Side-chain replacements in a nanobody designed against a DUF1398 domain-containing protein

Target, a DUF1398 domain-containing protein from Actinomycetota: MSSAIENLQAAHERAAQLRPRAHGFPLVAEVLRQAGVNRYHHSIPSGTTLYLTDAGAVVMQADPVVSGMTDVAPWNRDALIAAIRTDQAGDTSYSQFTRSCWEAGVVNYDVDLSGRTCTYAGAGGEQYVESYPQVEVDQR

Starting nanobody, numbered sequentially rather than by an antibody scheme: QVQLVESGGGLVQPGGRLRLSCAASGFSFEYYDMQWYRQSPGTERELVAAINYDNGKTDYGDSVKGRFTISRDNAKTTVYLEMNSLKPEDTATYYCSATAFHWEYWGRGTQVTVSS

Modelled complex:
């Protein structure tokens, strides 16, 4: 097991224990940043995440949202924002969040942990960018 | 090592019932949302049920609402799926998953077959 994988696993355990029920993403992102994660990219239909870390790149394959041929829903910015706000409130599971994003026309999202931005992208070149606040997390 | 081990699958007649278990180890179970998914050959994996780690809120796929119940026991680090009024369409491999935000672990699955 590589040190990049070990660092990610440890960061994830720390984040899981520390995150608040609502508005937890800034804390999770800071825990990942402290573990050396610079950026990650998630492909919603395939369920694949590419983490770019100081210790190397890691791919994590989660459950694909789709199989076979399927149409991409039209971009719906308001539905995407609603999905994000519901997730930020702690009212959805991860699987519910990614499904809602997919149904809003989102094909991927990218998190830049240095710039503290999340960029959601649609199939026609649409983008929605949100910043998240800096938070303090004690290094342990 | 992280492990999710499903059990309780098998062959059952239509209208029957089964209880699936997913025993977890190697991670802090009480901080993870838990899910059951299912997949038949040639189809996409679909969400069956989910349960939040902190408030126990549940969600279900439309095809199983009212028939299936998810629950969890943090002391036993186990998630359950109670399956009632089983139909041939419920035939699938059932997978357990654990998620915290965007990080997730998967079990290897247990087969459920509903057939006369």
């Amino acid at each position: 097991m590589s040190s990049a994988i070990e660092n990610l696993q440890a960061a994830h355990e720390r984040a899981a224990q520390l995150r608040p029920r609502a508005h937890g993403f800034p804390l999770v992102a800071e825990v990942l940043r402290q573990a050396g994660v610079n950026r990650y990219h998630h492909s919603i239909p395939s369920g694949t995440t590419l983490y770019l870390t100081d210790a190397g790149a890691v791919v994590m394959q989660a459950d694909p949202v789709v199989s076979g041929m399927t149409d991409v829903a039209p971009w719906n910015r308001d539905a995407l924002i609603a999905a994000i706000r519901t997730d930020q409130a702690g009212d959805t599971s991860y699987s519910q969040f990614t499904r809602s994003c997919w149904e809003a026309g989102v094909v991927n999202y990218d998190v830049d942990l240095s710039g503290r931005t999340c960029t959601y992208a649609g199939a026609g070149g649409e983008q929605y960018v949100e910043s998240y606040p800096q938070v303090e997390v004690d290094q342990r | 090592q992280v492990q999710l081990v499903e059990s309780g699958g098998g062959l059952v007649q239509p209208g029957g019932r089964l209880r699936l278990s997913c025993a977890a180890s190697g991670f802090s179970f009480e901080y993870y949302d838990m899910q059951w998914y299912r997949q038949s050959p040639g189809t996409e994996r679909e969400l069956v049920a989910a349960i939040n780690y902190d408030n126990g809120k549940t969600d279900y796929g439309d095809s199983v609402k009212g028939r299936f119940t998810i629950s969890r026991d943090n002391a036993k680090t186990t998630v359950y799926l109670e399956m009632n009024s089983l139909k041939p369409e419920d035939t699938a491999t059932y997978y357990c998953s654990a998620t915290a935000f965007h990080w997730e672990y998967w079990g290897r699955g247990t087969q459920v077959t509903v057939s006369s």

All structures and binding outcomes described here were computed, not measured.

1. The first variant carried D59Q in CDR2, where the aspartate had hydrogen-bonded to the target's Q96 and rested against it. The replacement was predicted to strengthen binding, and the variant became the working design. Q59 only grazed Q96, while the binder's H102 gained contact with the target's D87 and its D54 lost close contact with the target's R21. These shifts did not explain the gain, but the original hydrogen bond appeared dispensable.

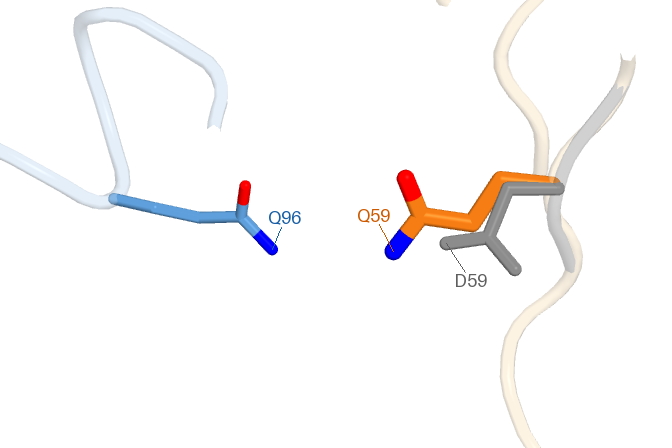
D59Q beside the target's Q96, with the old binder superposed on the new pose and, as in all close-ups, the old side chain gray, the new one orange and target residues blue. These views use one predicted model apiece and draw its polar contacts as dashes; some don't hold up in repeat predictions, and the text doesn't count them.

2. F101I replaced a CDR3 phenylalanine that lay against the target's F25 and V28. Predicted affinity was higher, and the replacement was carried forward. I101 kept both contacts and added the target's R19 and G24, while the binder's Y37 gained a hydrogen bond to the target's S93. A compact, branched side chain probably fitted this largely hydrophobic patch better than a flat ring.

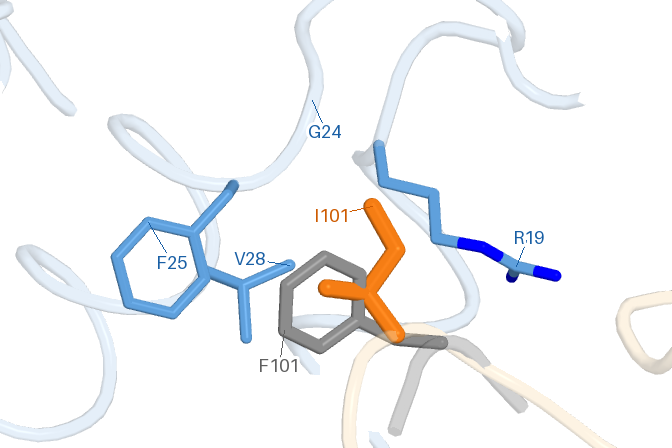
F101I with the target's R19, G24, F25 and V28.

3. D33N/W103M altered a CDR1 aspartate that formed a salt bridge with the target's R21 and a CDR3 tryptophan that contacted the target's H12, Y51 and M60. The pair was predicted to be strongly deleterious and was discarded. No reliable binding pose emerged. Loss of the charge, loss of the broad ring, or both could have been responsible.

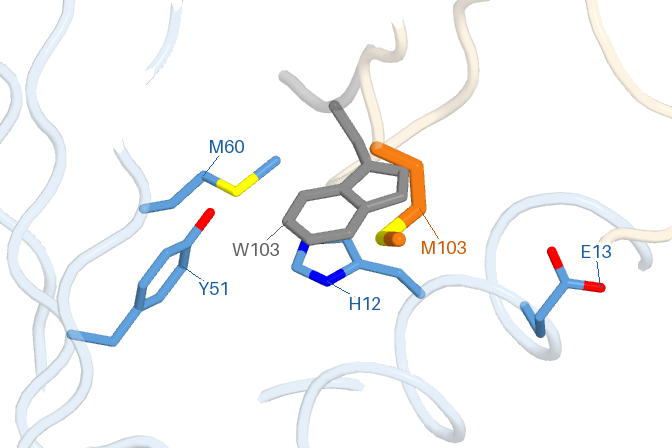
W103M, superposed on the earlier design's pose, with the target's H12, E13, Y51 and M60.

4. In F27L/T99S, the CDR1 phenylalanine had only brushed the target's E13, and the CDR3 threonine had rested on the target's S93 and Y94. This variant was expected to be a stronger binder and became the working design. L27 and S99 touched the target only lightly, but the binder's Y32 gained close contact with the target's E13, and its W103 with A15 and A16. The smaller side chains may have let both loops settle against this target helix, although neither replacement was tested alone.

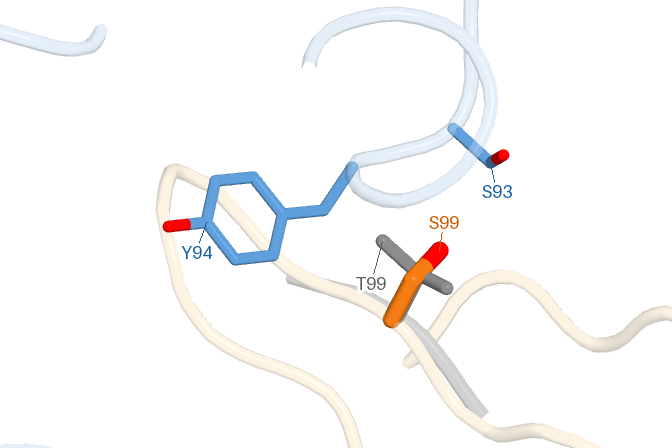
T99S with the target's S93 and Y94.

5. S28M changed a CDR1 serine that hydrogen-bonded to the target's E13 through both side chain and backbone. The replacement was predicted to be neutral and was not kept. M28 retained the backbone bond and lay against E13, so the added contact may have offset the lost hydroxyl.

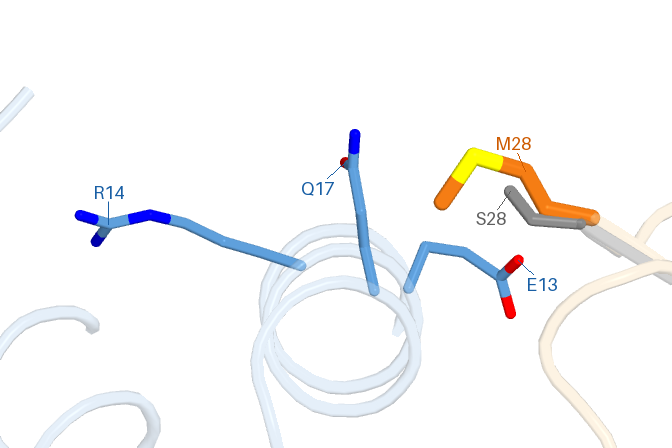
S28M with the target's E13, R14 and Q17.

6. L27Y/Y105M replaced the CDR1 leucine at the edge of the target's E13 and a CDR3 tyrosine resting on the target's M60. Together they were predicted to weaken binding, so the working design stood. Y27 still only grazed E13, and M105 found no stable partner. The contacts gained by the binder's Y32 and W103 in variant 4 disappeared, possibly because a ring had returned to position 27, though the two effects could not be separated.

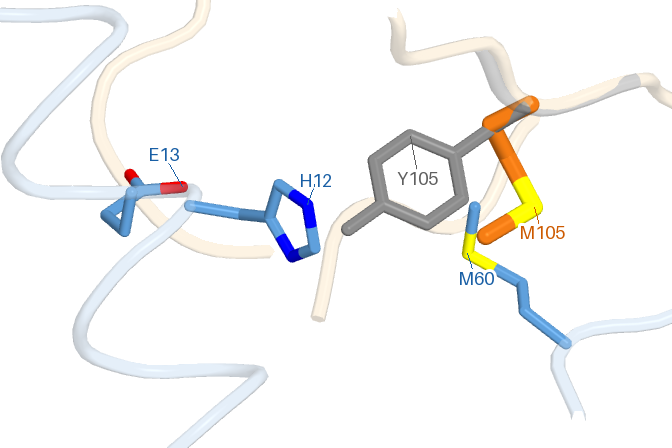
Y105M with the target's H12, E13 and M60.

7. Y105K changed the same tyrosine on the target's M60, this time alone. Predicted affinity was essentially unchanged, and the tyrosine was retained. K105 made no lasting contact with the target, and the binder's W103 again lost the target's A15 and A16. Those contacts therefore seemed inessential, which cast more suspicion on L27Y in variant 6 without clearing the methionine.

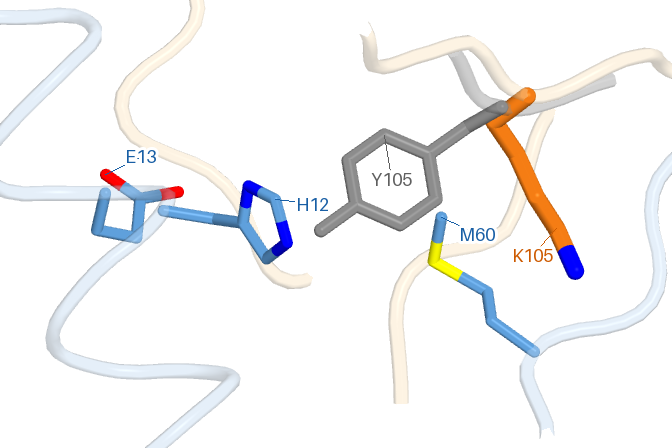
Y105K with the target's H12, E13 and M60.

8. S99R put a long, positively charged side chain in CDR3, where serine had lightly touched the target's R19, S93 and Y94. It was predicted to destabilize the complex severely and was dropped. R99 lay against Y94, but the binder's Q35 lost contact with the target's S93, and its H102 with Y109. The site probably lacked room for arginine, whose charge may also have been unwelcome near the target's R19.

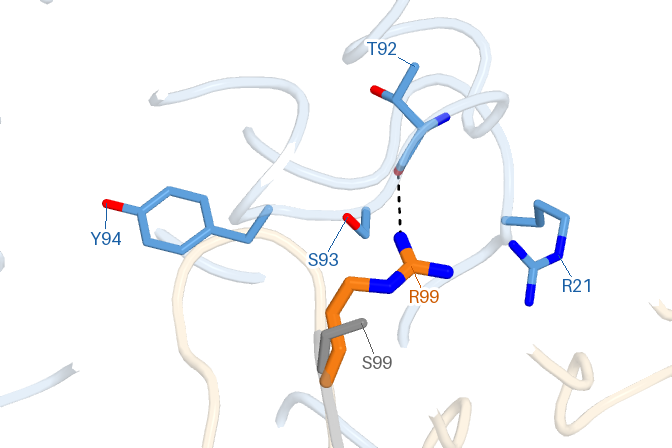
S99R with the target's R21, T92, S93 and Y94.

9. Q35K/D54W replaced a CDR1 glutamine resting on the target's S93 and a CDR2 aspartate that formed a salt bridge with the target's R21. The variant was expected to be a much weaker binder and was set aside. The pose shifted, with K35 hydrogen-bonding to the target's S95 and W54 lying against R21. The binder's D33 also lost its bridge to R21. Depriving that arginine of both acidic partners was a plausible cause, although the lysine may have contributed.

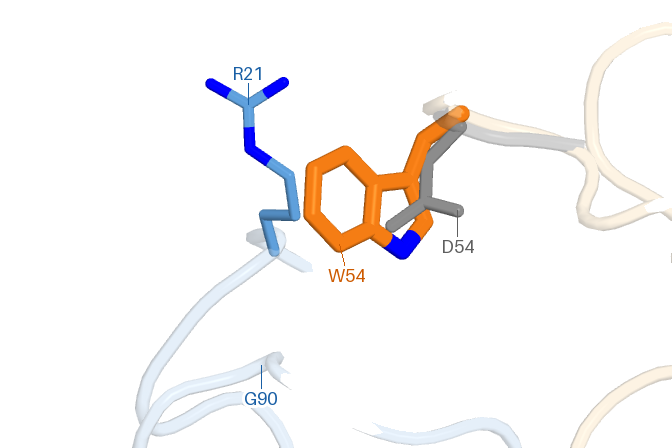
D54W with the target's R21 and G90, the old binder superposed on the new pose.

10. Q35N/W103L shortened the glutamine beside the target's S93 and replaced the CDR3 tryptophan spanning the target's H12, A15, A16 and M60. The combination was predicted to be neutral and was not adopted. N35 only skimmed S93, L103 kept H12 and M60, and the binder's E104 gained a hydrogen bond to the target's S95. A smaller hydrophobic residue thus seemed adequate at 103, at least alongside N35, which made D33N the likelier, though unproven, cause in variant 3.

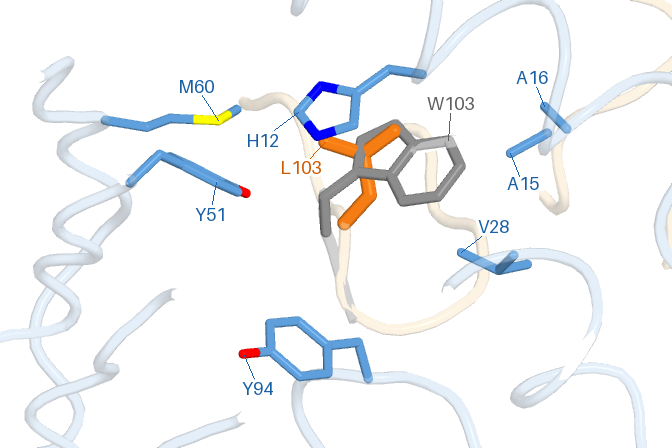
W103L with the target's H12, A15, A16, V28, Y51, M60 and Y94.

11. Y31N replaced a CDR1 tyrosine that lay against the target's A16 and Q17 and made a backbone hydrogen bond to R19. Predicted affinity stayed about the same, and the working design was unchanged. N31 preserved all of these interactions, suggesting that the aromatic ring added little.

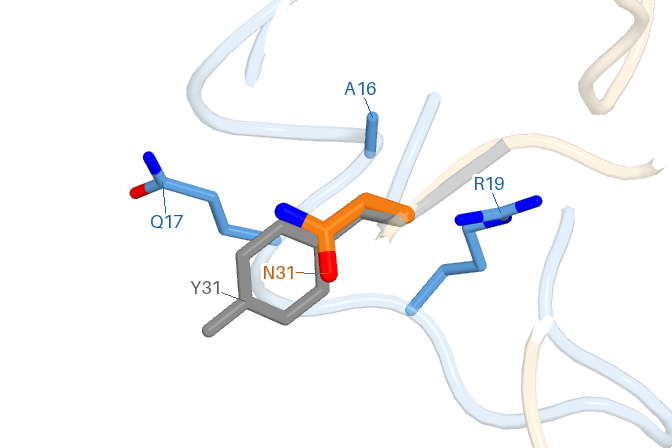
Y31N with the target's A16, Q17 and R19.

12. H102W enlarged a CDR3 histidine that sat among the target's F25, Y40, Y94 and Y109 and hydrogen-bonded to Y40. The replacement was predicted to weaken binding greatly and was rejected. W102 left those partners, contacting the target's H12, A15 and V28 and hydrogen-bonding to H12 instead. Several contacts elsewhere were also lost. The aromatic pocket was probably too small for the double ring.

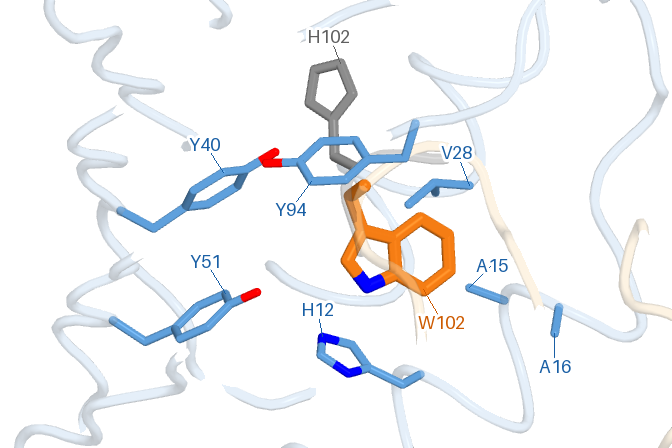
H102W with the target's H12, A15, A16, V28, Y40, Y51 and Y94.

13. Y32E replaced a CDR1 tyrosine that hydrogen-bonded to the target's E13 and lay against E13 and A16. Predicted affinity was far lower, and the tyrosine stayed. The variant could not be placed on the target with confidence. Glutamate removed the ring and would have set a negative charge beside E13, so repulsion probably compounded the lost contact.

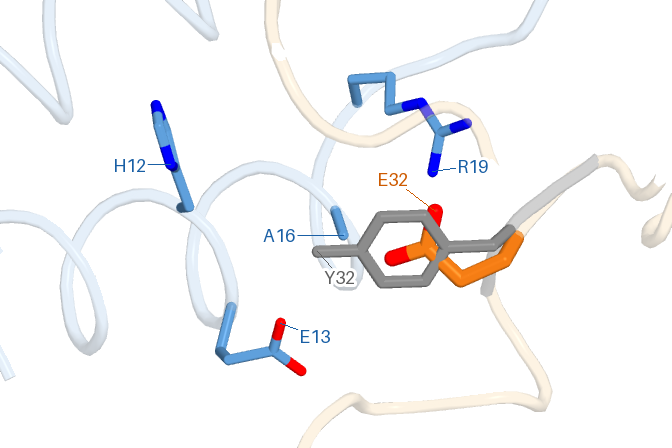
Y32E, superposed on the earlier design's pose, with the target's H12, E13, A16 and R19.

14. I101M/E104I altered two CDR3 residues. The isoleucine had contacted the target's R19, G24, F25 and V28, while the glutamate had touched A62, Y94 and S95 and hydrogen-bonded to the S95 backbone. The pair was predicted to be deleterious and was not carried forward. M101 lost R19, and I104 kept only Y94. New contacts from the binder's Y37 and H102 apparently did not compensate, but either replacement could have caused the decline.

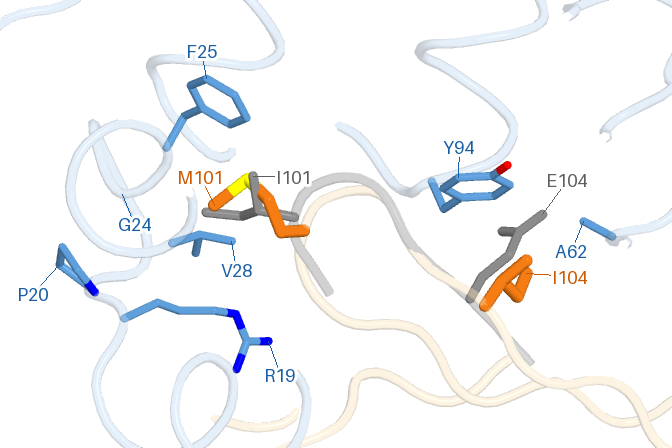
I101M/E104I with the target's R19, P20, G24, F25, V28, A62 and Y94.

15. D54E/H102F lengthened the CDR2 aspartate paired with the target's R21 and replaced the CDR3 histidine bonded to the target's Y40. This variant was predicted to destabilize the complex markedly and was discarded. E54 touched R21 but formed no salt bridge, despite keeping the charge. F102 contacted the target's F25, Y94 and F97 but lost Y109 and Y40, to which its ring could not hydrogen-bond. Either loss might account for the result.

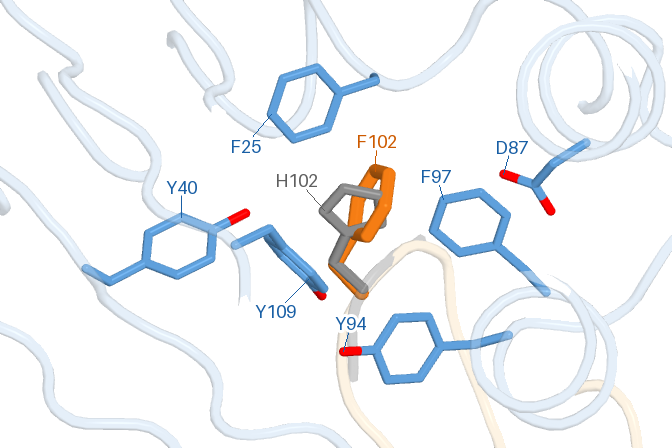
H102F with the target's F25, Y40, D87, Y94, F97 and Y109.

The best design was variant 4, which carried F27L/D59Q/T99S/F101I. It was expected to be a much stronger binder than the starting nanobody, and its interface was modelled with confidence.

Final sequence: QVQLVESGGGLVQPGGRLRLSCAASGLSFEYYDMQWYRQSPGTERELVAAINYDNGKTQYGDSVKGRFTISRDNAKTTVYLEMNSLKPEDTATYYCSASAIHWEYWGRGTQVTVSS

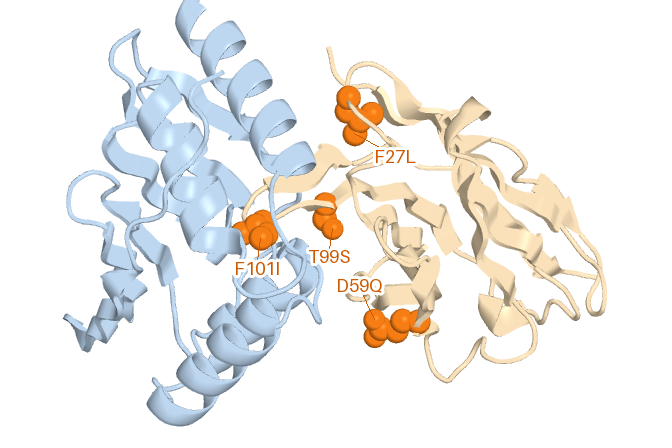
The final complex, with the target pale blue, the binder pale orange and the side chains that differ from the start shown as orange spheres.

The predictions favored a binder whose CDR3 fitted the target's hydrophobic and aromatic surface without crowding it. This meant isoleucine at 101 against the target's F25 and V28, histidine at 102 in the pocket around Y40, and a small residue at 99 near S93 and Y94. Position 103 suited a hydrophobic residue, tryptophan or possibly leucine, against the target's H12 and M60. In CDR1, tyrosine at 32 was favored beside the target's E13 and A16. Paired replacements gave less direct support for aspartates at 33 and 54 around the target's R21, glutamate at 104 near its S95, and leucine rather than a ring at 27. Glutamine was preferred to aspartate at 59, while binder positions 28, 31 and 105 each tolerated a very different side chain.

The clearest replacements to avoid were arginine at 99, tryptophan at 102 and glutamate at 32. Disturbing either aspartate beside the target's R21 also appeared risky, since every variant that did so had much lower predicted affinity, although each carried a second replacement.